The target is the TetR-like C-terminal domain-containing protein from Pseudomonas.

Target sequence: MPSTKVTEVGGDRRVLLDVSAWLFSATERHAALTTSFFSGPGQSVILAHLENILIIQVREHYRKQGLYQVEHKRGEAAVRCFVGALIGLWLWWVRHDYPNSAQEMTETFDSLMNNGTWPPANNARQ

Starting binder sequence: HKKLTKKERAERMLTILKALMKQYKKSSKKLEKMEEKAEESGSEAAAEDAEEYREFIEAIRKFLAKRLKKYLKKNPDDKAAKEMLEELEN

All structures and effects described here come from a prediction model, and real binding may differ.

The first round changes the binder's leucine 20 to methionine. Leu20 sits in the first helix and rests against Gly42, Val45 and Ile46 of the target. The predicted verdict is that this destabilizes binding. The model no longer places the binder with confidence, so there are no new contacts to read. Both side chains are hydrophobic, and my guess is that the longer, more flexible methionine fits this patch less snugly.

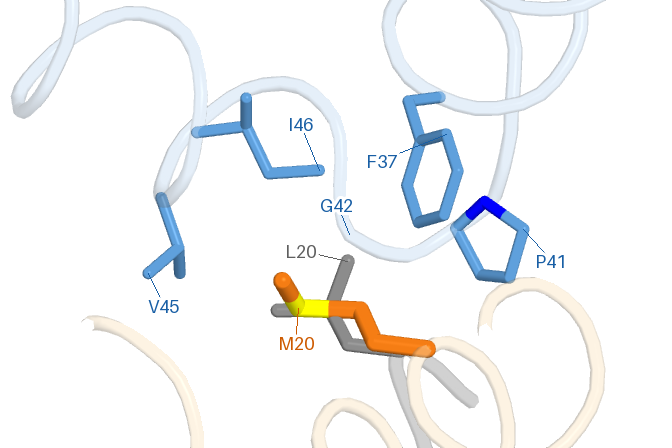
Leucine 20 to methionine near target Gly42, Val45 and Ile46, with the old side chain gray, the new one orange and target residues blue. The close-ups each come from a single predicted structure, whose polar contacts are dashed; a bond that most other predictions lack is treated as absent in the text.

Round two, again on the starting design, combines tyrosine 24 to valine, lysine 30 to valine, tyrosine 53 to histidine and glutamate 55 to tyrosine. Tyr53, in the second helix, lies against the target's His30 and Leu33. Tyr24 and Lys30 only graze target Phe37 and Ala32, respectively, and Glu55 has no lasting partner. After these replacements, the binder is expected to lose affinity. No reliable pose emerges, and the loss cannot be pinned on any one of the four.

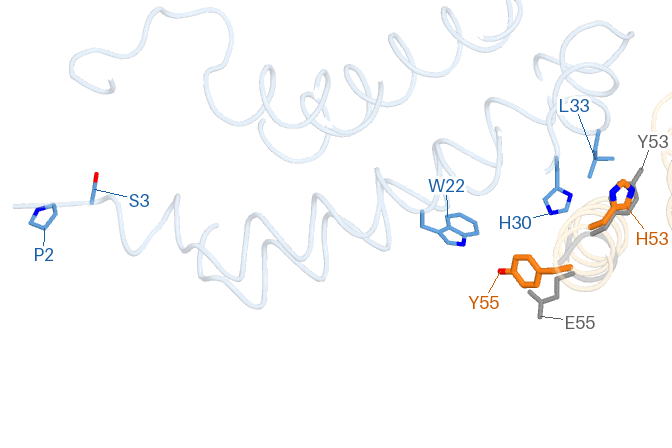
Tyrosine 53 to histidine and glutamate 55 to tyrosine, with target Trp22, His30 and Leu33.

Next come serine 27 to valine, alanine 59 to tryptophan, isoleucine 60 to methionine and phenylalanine 63 to threonine. Ile60 meets the target's Phe37, and Phe63 covers its Val45, Ile46 and His49. Ser27 brushes target Leu33, Ser36 and Phe37, while Ala59 holds no steady contact. The bottom line is much poorer predicted binding. Again the placement is uncertain. Altering two hydrophobic contacts while adding a bulky neighbor may be too much at once.

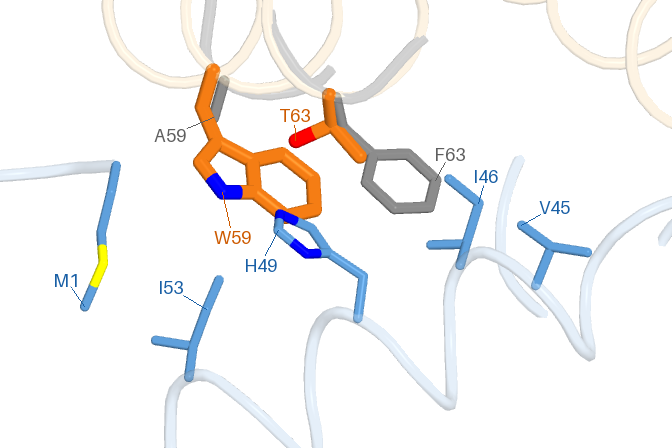
Phenylalanine 63 to threonine and alanine 59 to tryptophan, laid onto the earlier pose, with target Val45, Ile46 and His49.

Round four takes glutamine 23 to tryptophan. From the first helix, Gln23 hydrogen-bonds to the target's Ser36 and leans on both that residue and Phe37. This variant is predicted to lose a great deal of affinity. The model finds no convincing pose, perhaps because a broad, rigid ring cannot fit where a slender polar side chain did.

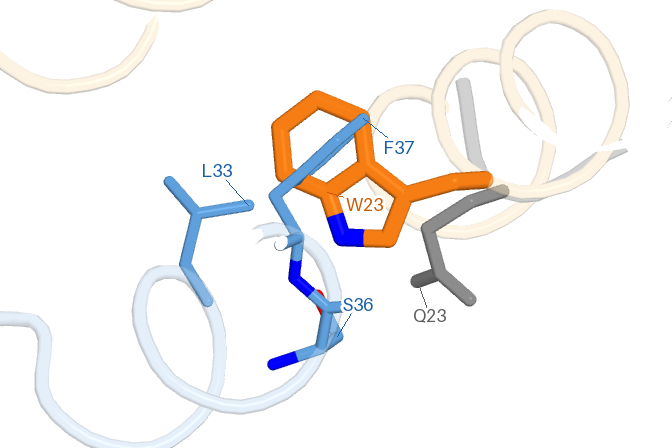
Glutamine 23 to tryptophan, laid onto the earlier pose, with target Leu33, Ser36 and Phe37.

Round five changes phenylalanine 63 to isoleucine, removing the ring that lies over target Val45, Ile46 and His49. The modelled outcome for target engagement is an improvement, and this becomes the best design so far. Ile63 keeps Ile46 and His49 but gives up Val45. Elsewhere the binder's Phe56 reaches target Phe37, Ile60 reaches Ile46 and Arg67 reaches Val45, although Ile16 loses its grip on Val45. A smaller hydrophobic side chain probably lets the second helix settle more closely along the target.

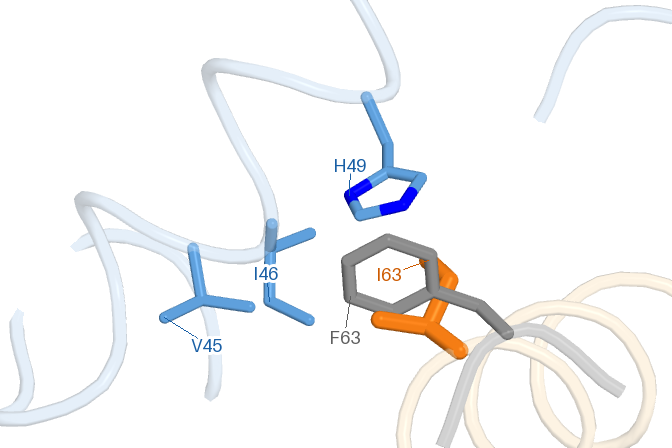
Phenylalanine 63 to isoleucine, with target Val45, Ile46 and His49.

With Ile63 carried forward, round six tries glutamine 23 to glutamate. In this background Gln23 rests on target Ser36 and Phe37. The replacement is predicted to make the binder less potent than the best design so far. Glu23 does hydrogen-bond to Ser36 and stays against Phe37, and the binder's Ile16 picks up target Pro41. I suspect the charge is the problem, since a carboxylate is costly to desolvate and would be repelled by nearby backbone carbonyls.

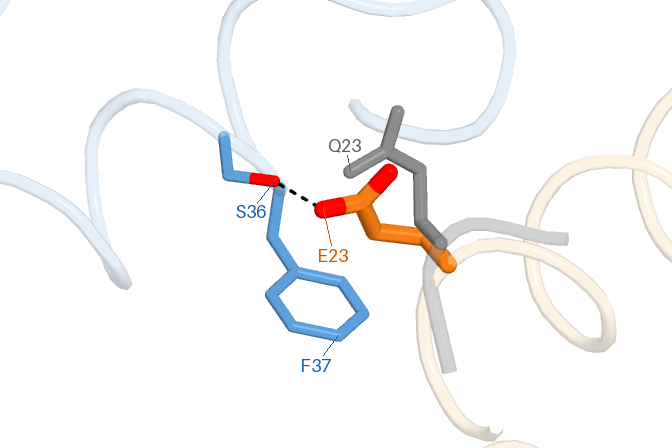
Glutamine 23 to glutamate, with target Ser36 and Phe37.

Round seven brings together isoleucine 16 to glutamate, tyrosine 24 to serine, glutamate 52 to methionine and isoleucine 60 to valine. Glu52, in the second helix, forms a salt bridge with target Arg29 and a hydrogen bond with His30. Ile60 sits on the target's Phe37 and Ile46, Ile16 skims its Pro41, Gly42 and Val45, and Tyr24 skims its Phe37. The computed verdict is strongly destabilizing for binding. The binder shifts, with Met52 moving onto target Trp22, Val60 keeping only Ile46, and Glu16 and Ser24 finding no stable partners. The binder's Asp49 takes over the bridge to Arg29, but its Leu20 loses target Phe37, Gly42 and Ile46. That lost packing may explain the result, though no single replacement can be blamed.

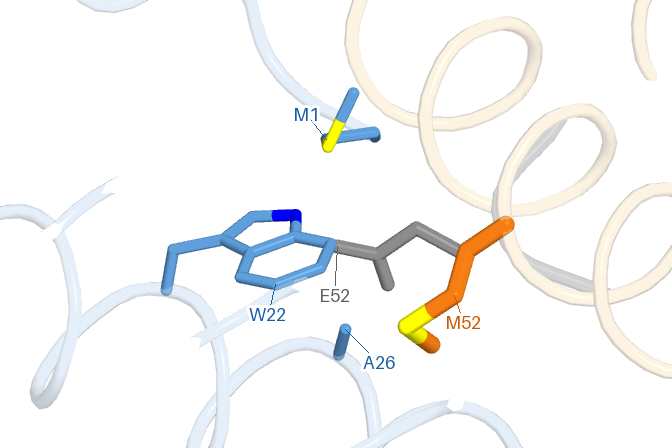
Glutamate 52 to methionine, with the old binder laid onto the new pose, near target Met1, Trp22 and Ala26.

Round eight changes only isoleucine 16 to histidine, at the first-helix position that lightly touches target Pro41, Gly42 and Val45. After this replacement, the model expects a loss in affinity. His16 makes a hydrogen bond to the backbone of Pro41, and the binder's Gln23 gains one to the backbone of target Ser36. However, binder Leu20 leaves Gly42, and Glu52 loses its bonds to both Arg29 and His30. The new interactions seem to come at the expense of better ones.

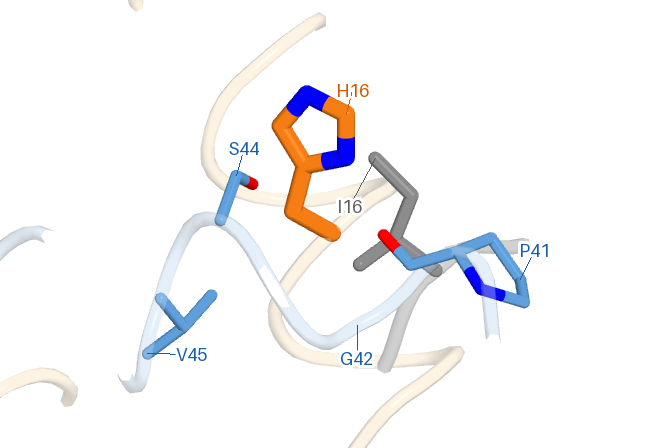
Isoleucine 16 to histidine, with target Pro41, Gly42, Ser44 and Val45.

Round nine turns phenylalanine 56 to glutamate. Phe56 projects from the second helix onto the target's Leu33, Thr34 and Phe37. The bottom line from the model is far poorer binding. Glu56 touches target His30 and Leu33 but not Phe37, and the binder's Ile60 comes away from Ile46. The likely cost is that of putting a charge on a largely hydrophobic surface while removing the ring that covered it.

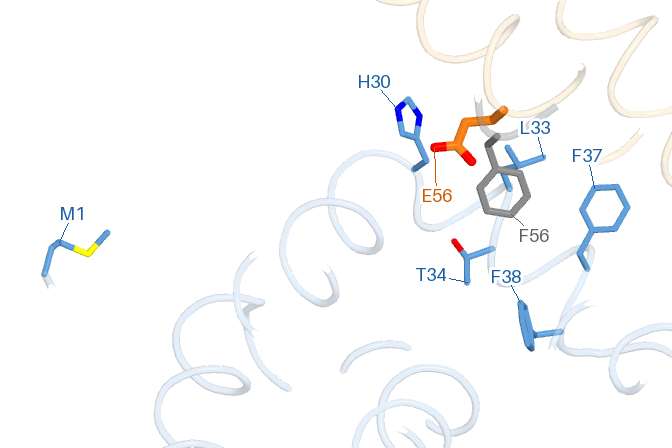
Phenylalanine 56 to glutamate, with target His30, Leu33, Thr34 and Phe37.

Round ten changes alanine 59 to isoleucine, at a second-helix position with no consistent target contact. The variant is expected to lose affinity. Ile59 finds no partner either, and the only gain is a hydrogen bond from binder Gln23 to the backbone of target Ser36. The contacts do not explain this loss.

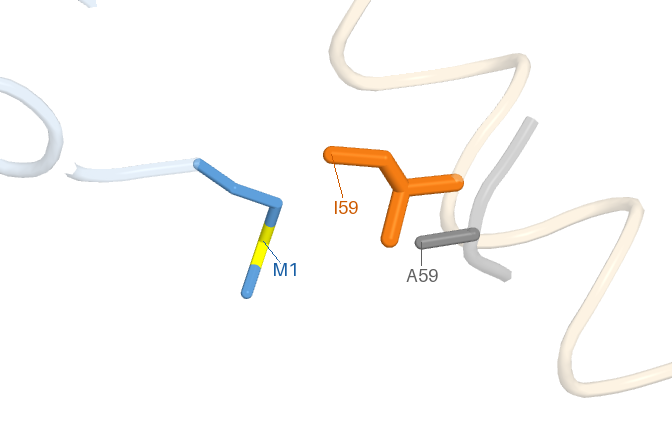
Alanine 59 to isoleucine, with target Met1.

Round eleven reverses a charge, arginine 67 to glutamate. Arg67 lies a helical turn beyond Ile63 and rests on the target's Val45. The predicted effect on target engagement is an improvement, giving a new best design so far. Glu67 keeps the Val45 contact and adds a hydrogen bond to target His49, which the binder's Lys66 now also touches. A carboxylate is a natural partner for histidine, and that pairing probably accounts for the gain.

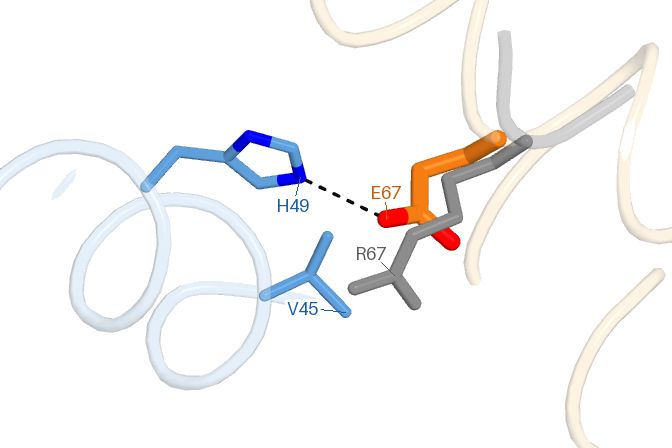
Arginine 67 to glutamate, with target Val45 and His49.

On the design carrying Ile63 and Glu67, round twelve makes isoleucine 16 to alanine, glutamine 23 to lysine, serine 28 to threonine and aspartate 78 to asparagine. Gln23 here hydrogen-bonds to target Ser36 and lies against Phe37, and Ile16 grazes Gly42 and Val45. Neither Ser28 nor the loop residue Asp78 engages the target. Together these are predicted to make the binder more potent, and all four pass into the best design so far. Lys23 donates hydrogen bonds to the backbone of target Ser36, Ser39 and Pro41, where a helix runs into a loop, and its stem lies along Ser36 and Phe37. The other three add no contacts, and binder Phe56 loses target Thr34. An ammonium group among carbonyls is an attractive explanation, and it fits the glutamate result, but the lysine is never tested alone.

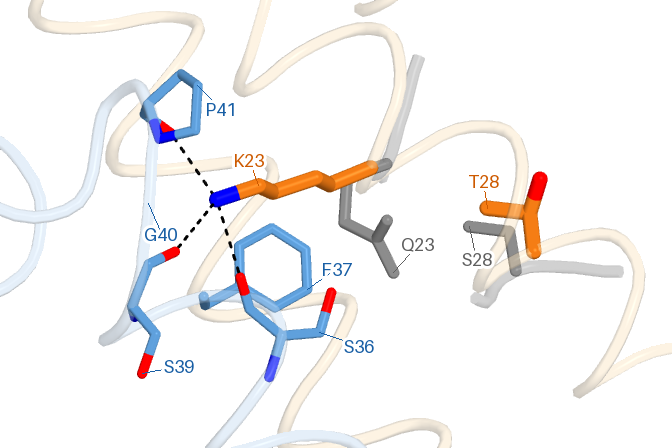
Glutamine 23 to lysine and serine 28 to threonine, with target Ser36, Phe37, Ser39, Gly40 and Pro41.

Round thirteen combines glutamate 52 to arginine, phenylalanine 56 to leucine, isoleucine 60 to valine and lysine 66 to arginine. On the target, Glu52 bonds to Arg29 and His30, Phe56 covers His30, Leu33 and Phe37, Ile60 spans Phe37 and Ile46, and Lys66 just reaches His49. The predicted verdict is roughly neutral for binding, so the set is not kept. Arg52 merely lies against Arg29, Leu56 loses Phe37, Val60 loses Ile46, and Arg66 remains marginal. Meanwhile the binder's Asp49 bridges to Arg29, and both it and Tyr53 make backbone hydrogen bonds with His30, which may compensate.

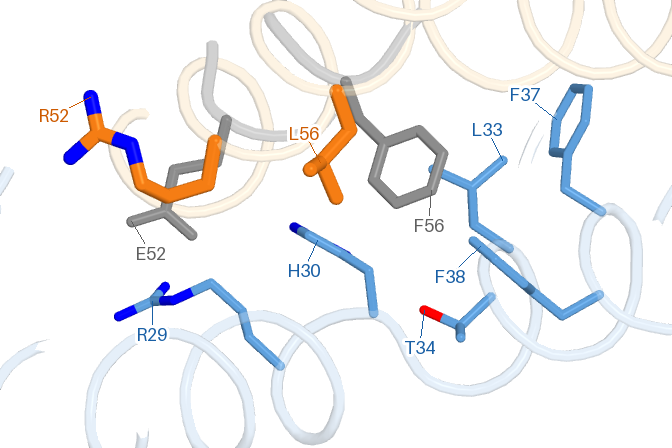
Phenylalanine 56 to leucine and glutamate 52 to arginine, with target Arg29, His30, Leu33 and Phe37.

Round fourteen makes serine 27 to alanine, aspartate 49 to histidine, glutamate 55 to methionine and phenylalanine 56 to methionine. Phe56 again starts on target His30, Leu33 and Phe37, Ser27 brushes the latter two, and neither acidic residue has a steady partner. After these replacements, predicted affinity is about level with the best design so far, which stands. Met56 keeps His30 and Leu33, Ala27 changes little, and the binder's His49 and Met55 reach target Arg29 and Met1, respectively. Binder Ile60 loses target Ile46, so gains and losses may cancel. Position 56 seems to need hydrophobic character more than a ring.

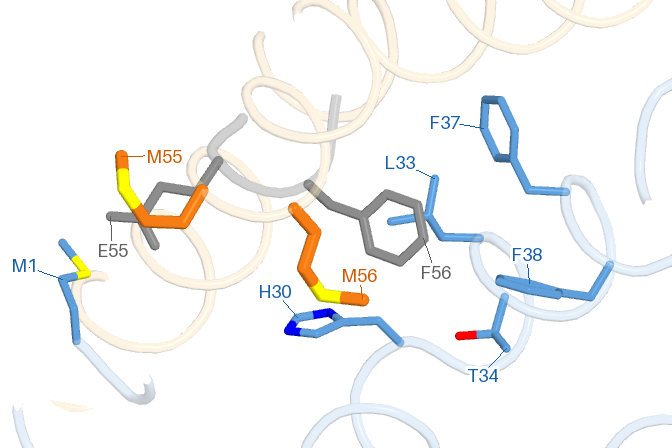
Phenylalanine 56 to methionine and glutamate 55 to methionine, with target Met1, His30, Leu33 and Phe37.

Round fifteen changes lysine 23 to phenylalanine. Lys23 holds the target backbone at Ser36, Ser39 and Pro41 and lies against Phe37. The bottom line is much weaker predicted binding. As with tryptophan here, no dependable pose is found. Phenylalanine cannot donate those hydrogen bonds, and its ring probably crowds the site.

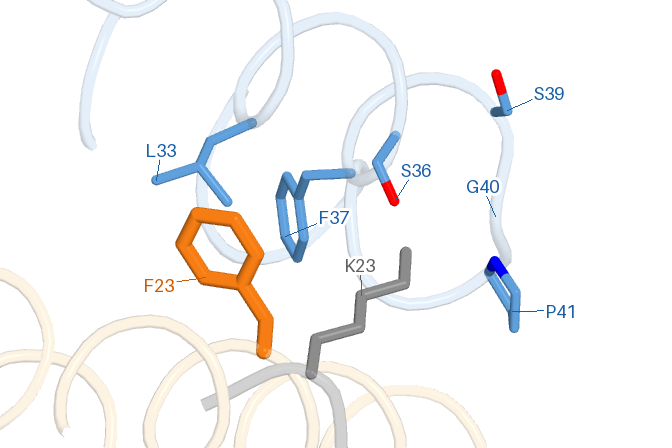
Lysine 23 to phenylalanine, with target Ser36, Phe37, Ser39 and Pro41.

Round sixteen isolates serine 27 to alanine, at the first-helix position in slight contact with target Leu33 and Phe37. This variant is expected to keep about the same affinity, and it is not adopted. Ala27 grazes the same residues, suggesting that the hydroxyl contributes little.

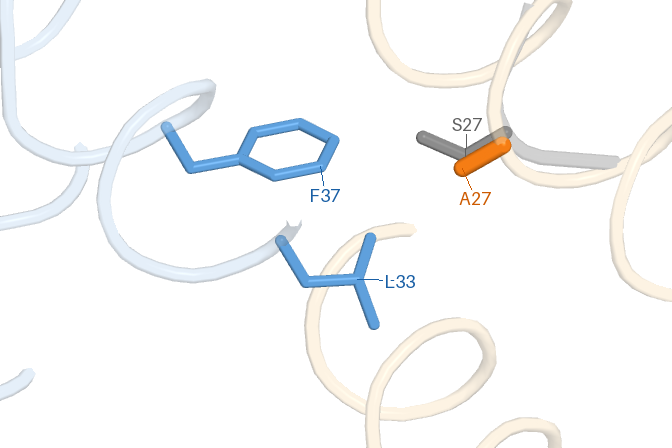
Serine 27 to alanine, with target Leu33 and Phe37.

Round seventeen joins serine 27 to alanine with alanine 45 to lysine, tyrosine 53 to arginine and alanine 65 to isoleucine. Tyr53 rests on target Leu33, Ser27 has its light contacts with Leu33 and Phe37, and the two alanines have no regular partners. The modelled outcome for engagement is essentially no change, and the best design so far stays. Ala27 now settles on Phe37, Arg53 only skims target His30 and Leu33, and Lys45 and Ile65 remain unengaged. These positions appear to bear little load.

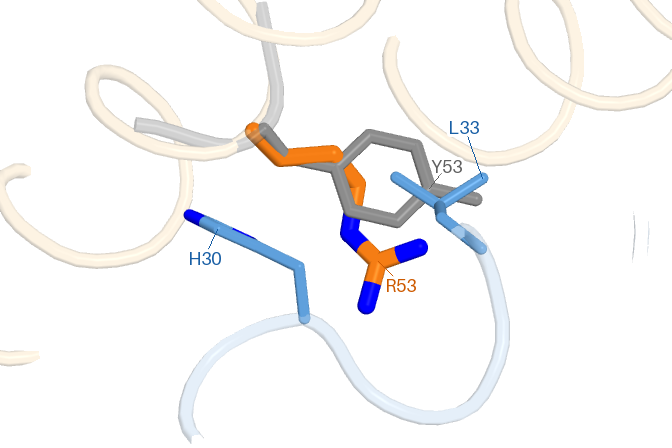
Tyrosine 53 to arginine, with target His30 and Leu33.

Round eighteen tries tyrosine 53 to threonine, taking the ring off target Leu33. The binder is predicted to be about equally potent, and Tyr53 is retained. Thr53 makes only glancing contact with target His30 and Leu33, while binder Ser27 closes onto Phe37. The ring looks dispensable in this background.

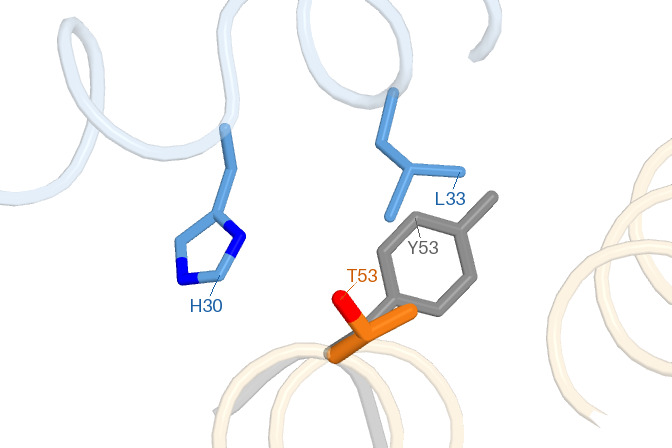
Tyrosine 53 to threonine, with target His30 and Leu33.

Round nineteen combines alanine 19 to asparagine, glutamate 52 to tryptophan, isoleucine 60 to leucine and isoleucine 63 to tyrosine. On the target, Ala19 touches Pro41, Glu52 bonds to Arg29 and His30, Ile60 meets Phe37 and Ile46, and Ile63 meets Ile46 and His49. The computed verdict is destabilizing for binding. The pose moves, with Trp52 lodged among target Trp22, Leu23, Leu50 and Ile53. Asn19 loses Pro41, Leu60 only grazes Gly42 and Ile46, and Tyr63 lands on Val45. The binder's Met13 and Leu20 both leave Val45. The new hydrophobic site apparently does not repay the disruption, though the four effects cannot be separated.

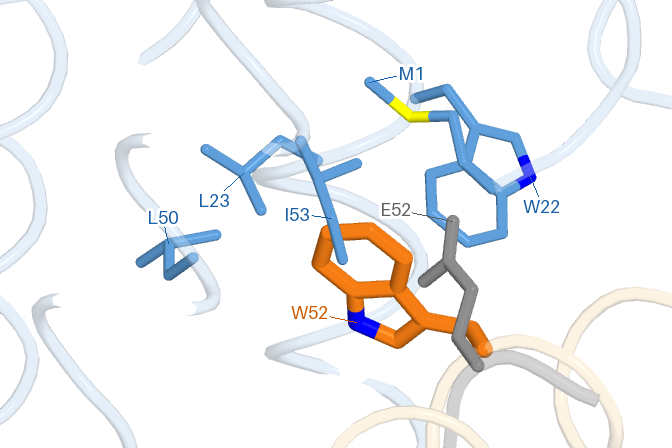
Glutamate 52 to tryptophan, with the old binder laid onto the new pose, near target Trp22, Leu23, Leu50 and Ile53.

The best design overall is the one from round twelve, carrying Ala16, Lys23, Thr28, Ile63, Glu67 and Asn78. It is predicted to bind far better than the start, and its interface is modelled with confidence.

Final binder sequence: HKKLTKKERAERMLTALKALMKKYKKSTKKLEKMEEKAEESGSEAAAEDAEEYREFIEAIRKILAKELKKYLKKNPDNKAAKEMLEELEN

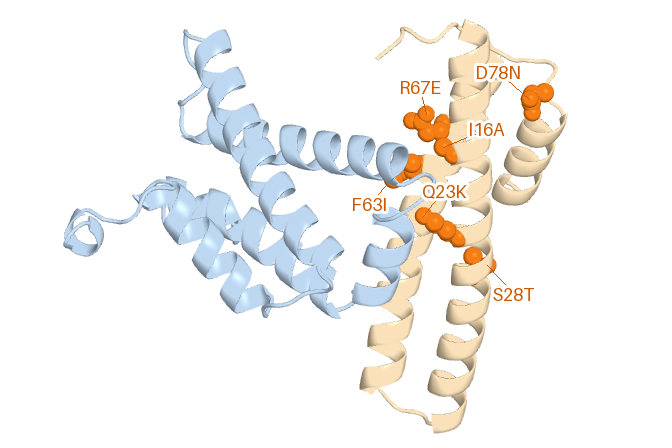
The whole final complex, with the target pale blue, the binder pale orange and side chains that differ from the start as orange spheres.

For this target, the predictions favor a well-fitted hydrophobic center across its Leu33, Phe37, Val45 and Ile46. On the binder, that means leucine at 20, a hydrophobic residue at 56, isoleucine or possibly valine at 60, and isoleucine in preference to phenylalanine at 63. The binder's Met13 and Ala19 extend this surface to target Val45 and Pro41. Around it, the model favors a slender hydrogen-bond donor such as lysine at 23 for the target backbone at Ser36, Ser39 and Pro41, and glutamate at 67 for target His49. An acidic partner for target Arg29 also looks useful, usually binder Glu52, with Asp49 a possible substitute. Binder positions 27 and 53 tolerate some variation.

The predictions argue against aromatic rings or a negative charge at binder position 23, glutamate at 56, methionine at 20, histidine at 16 and isoleucine at 59. They also counsel caution with hydrophobic side chains at 52, since both variants carrying one shift the pose, and they favor new contacts only when the central packing survives.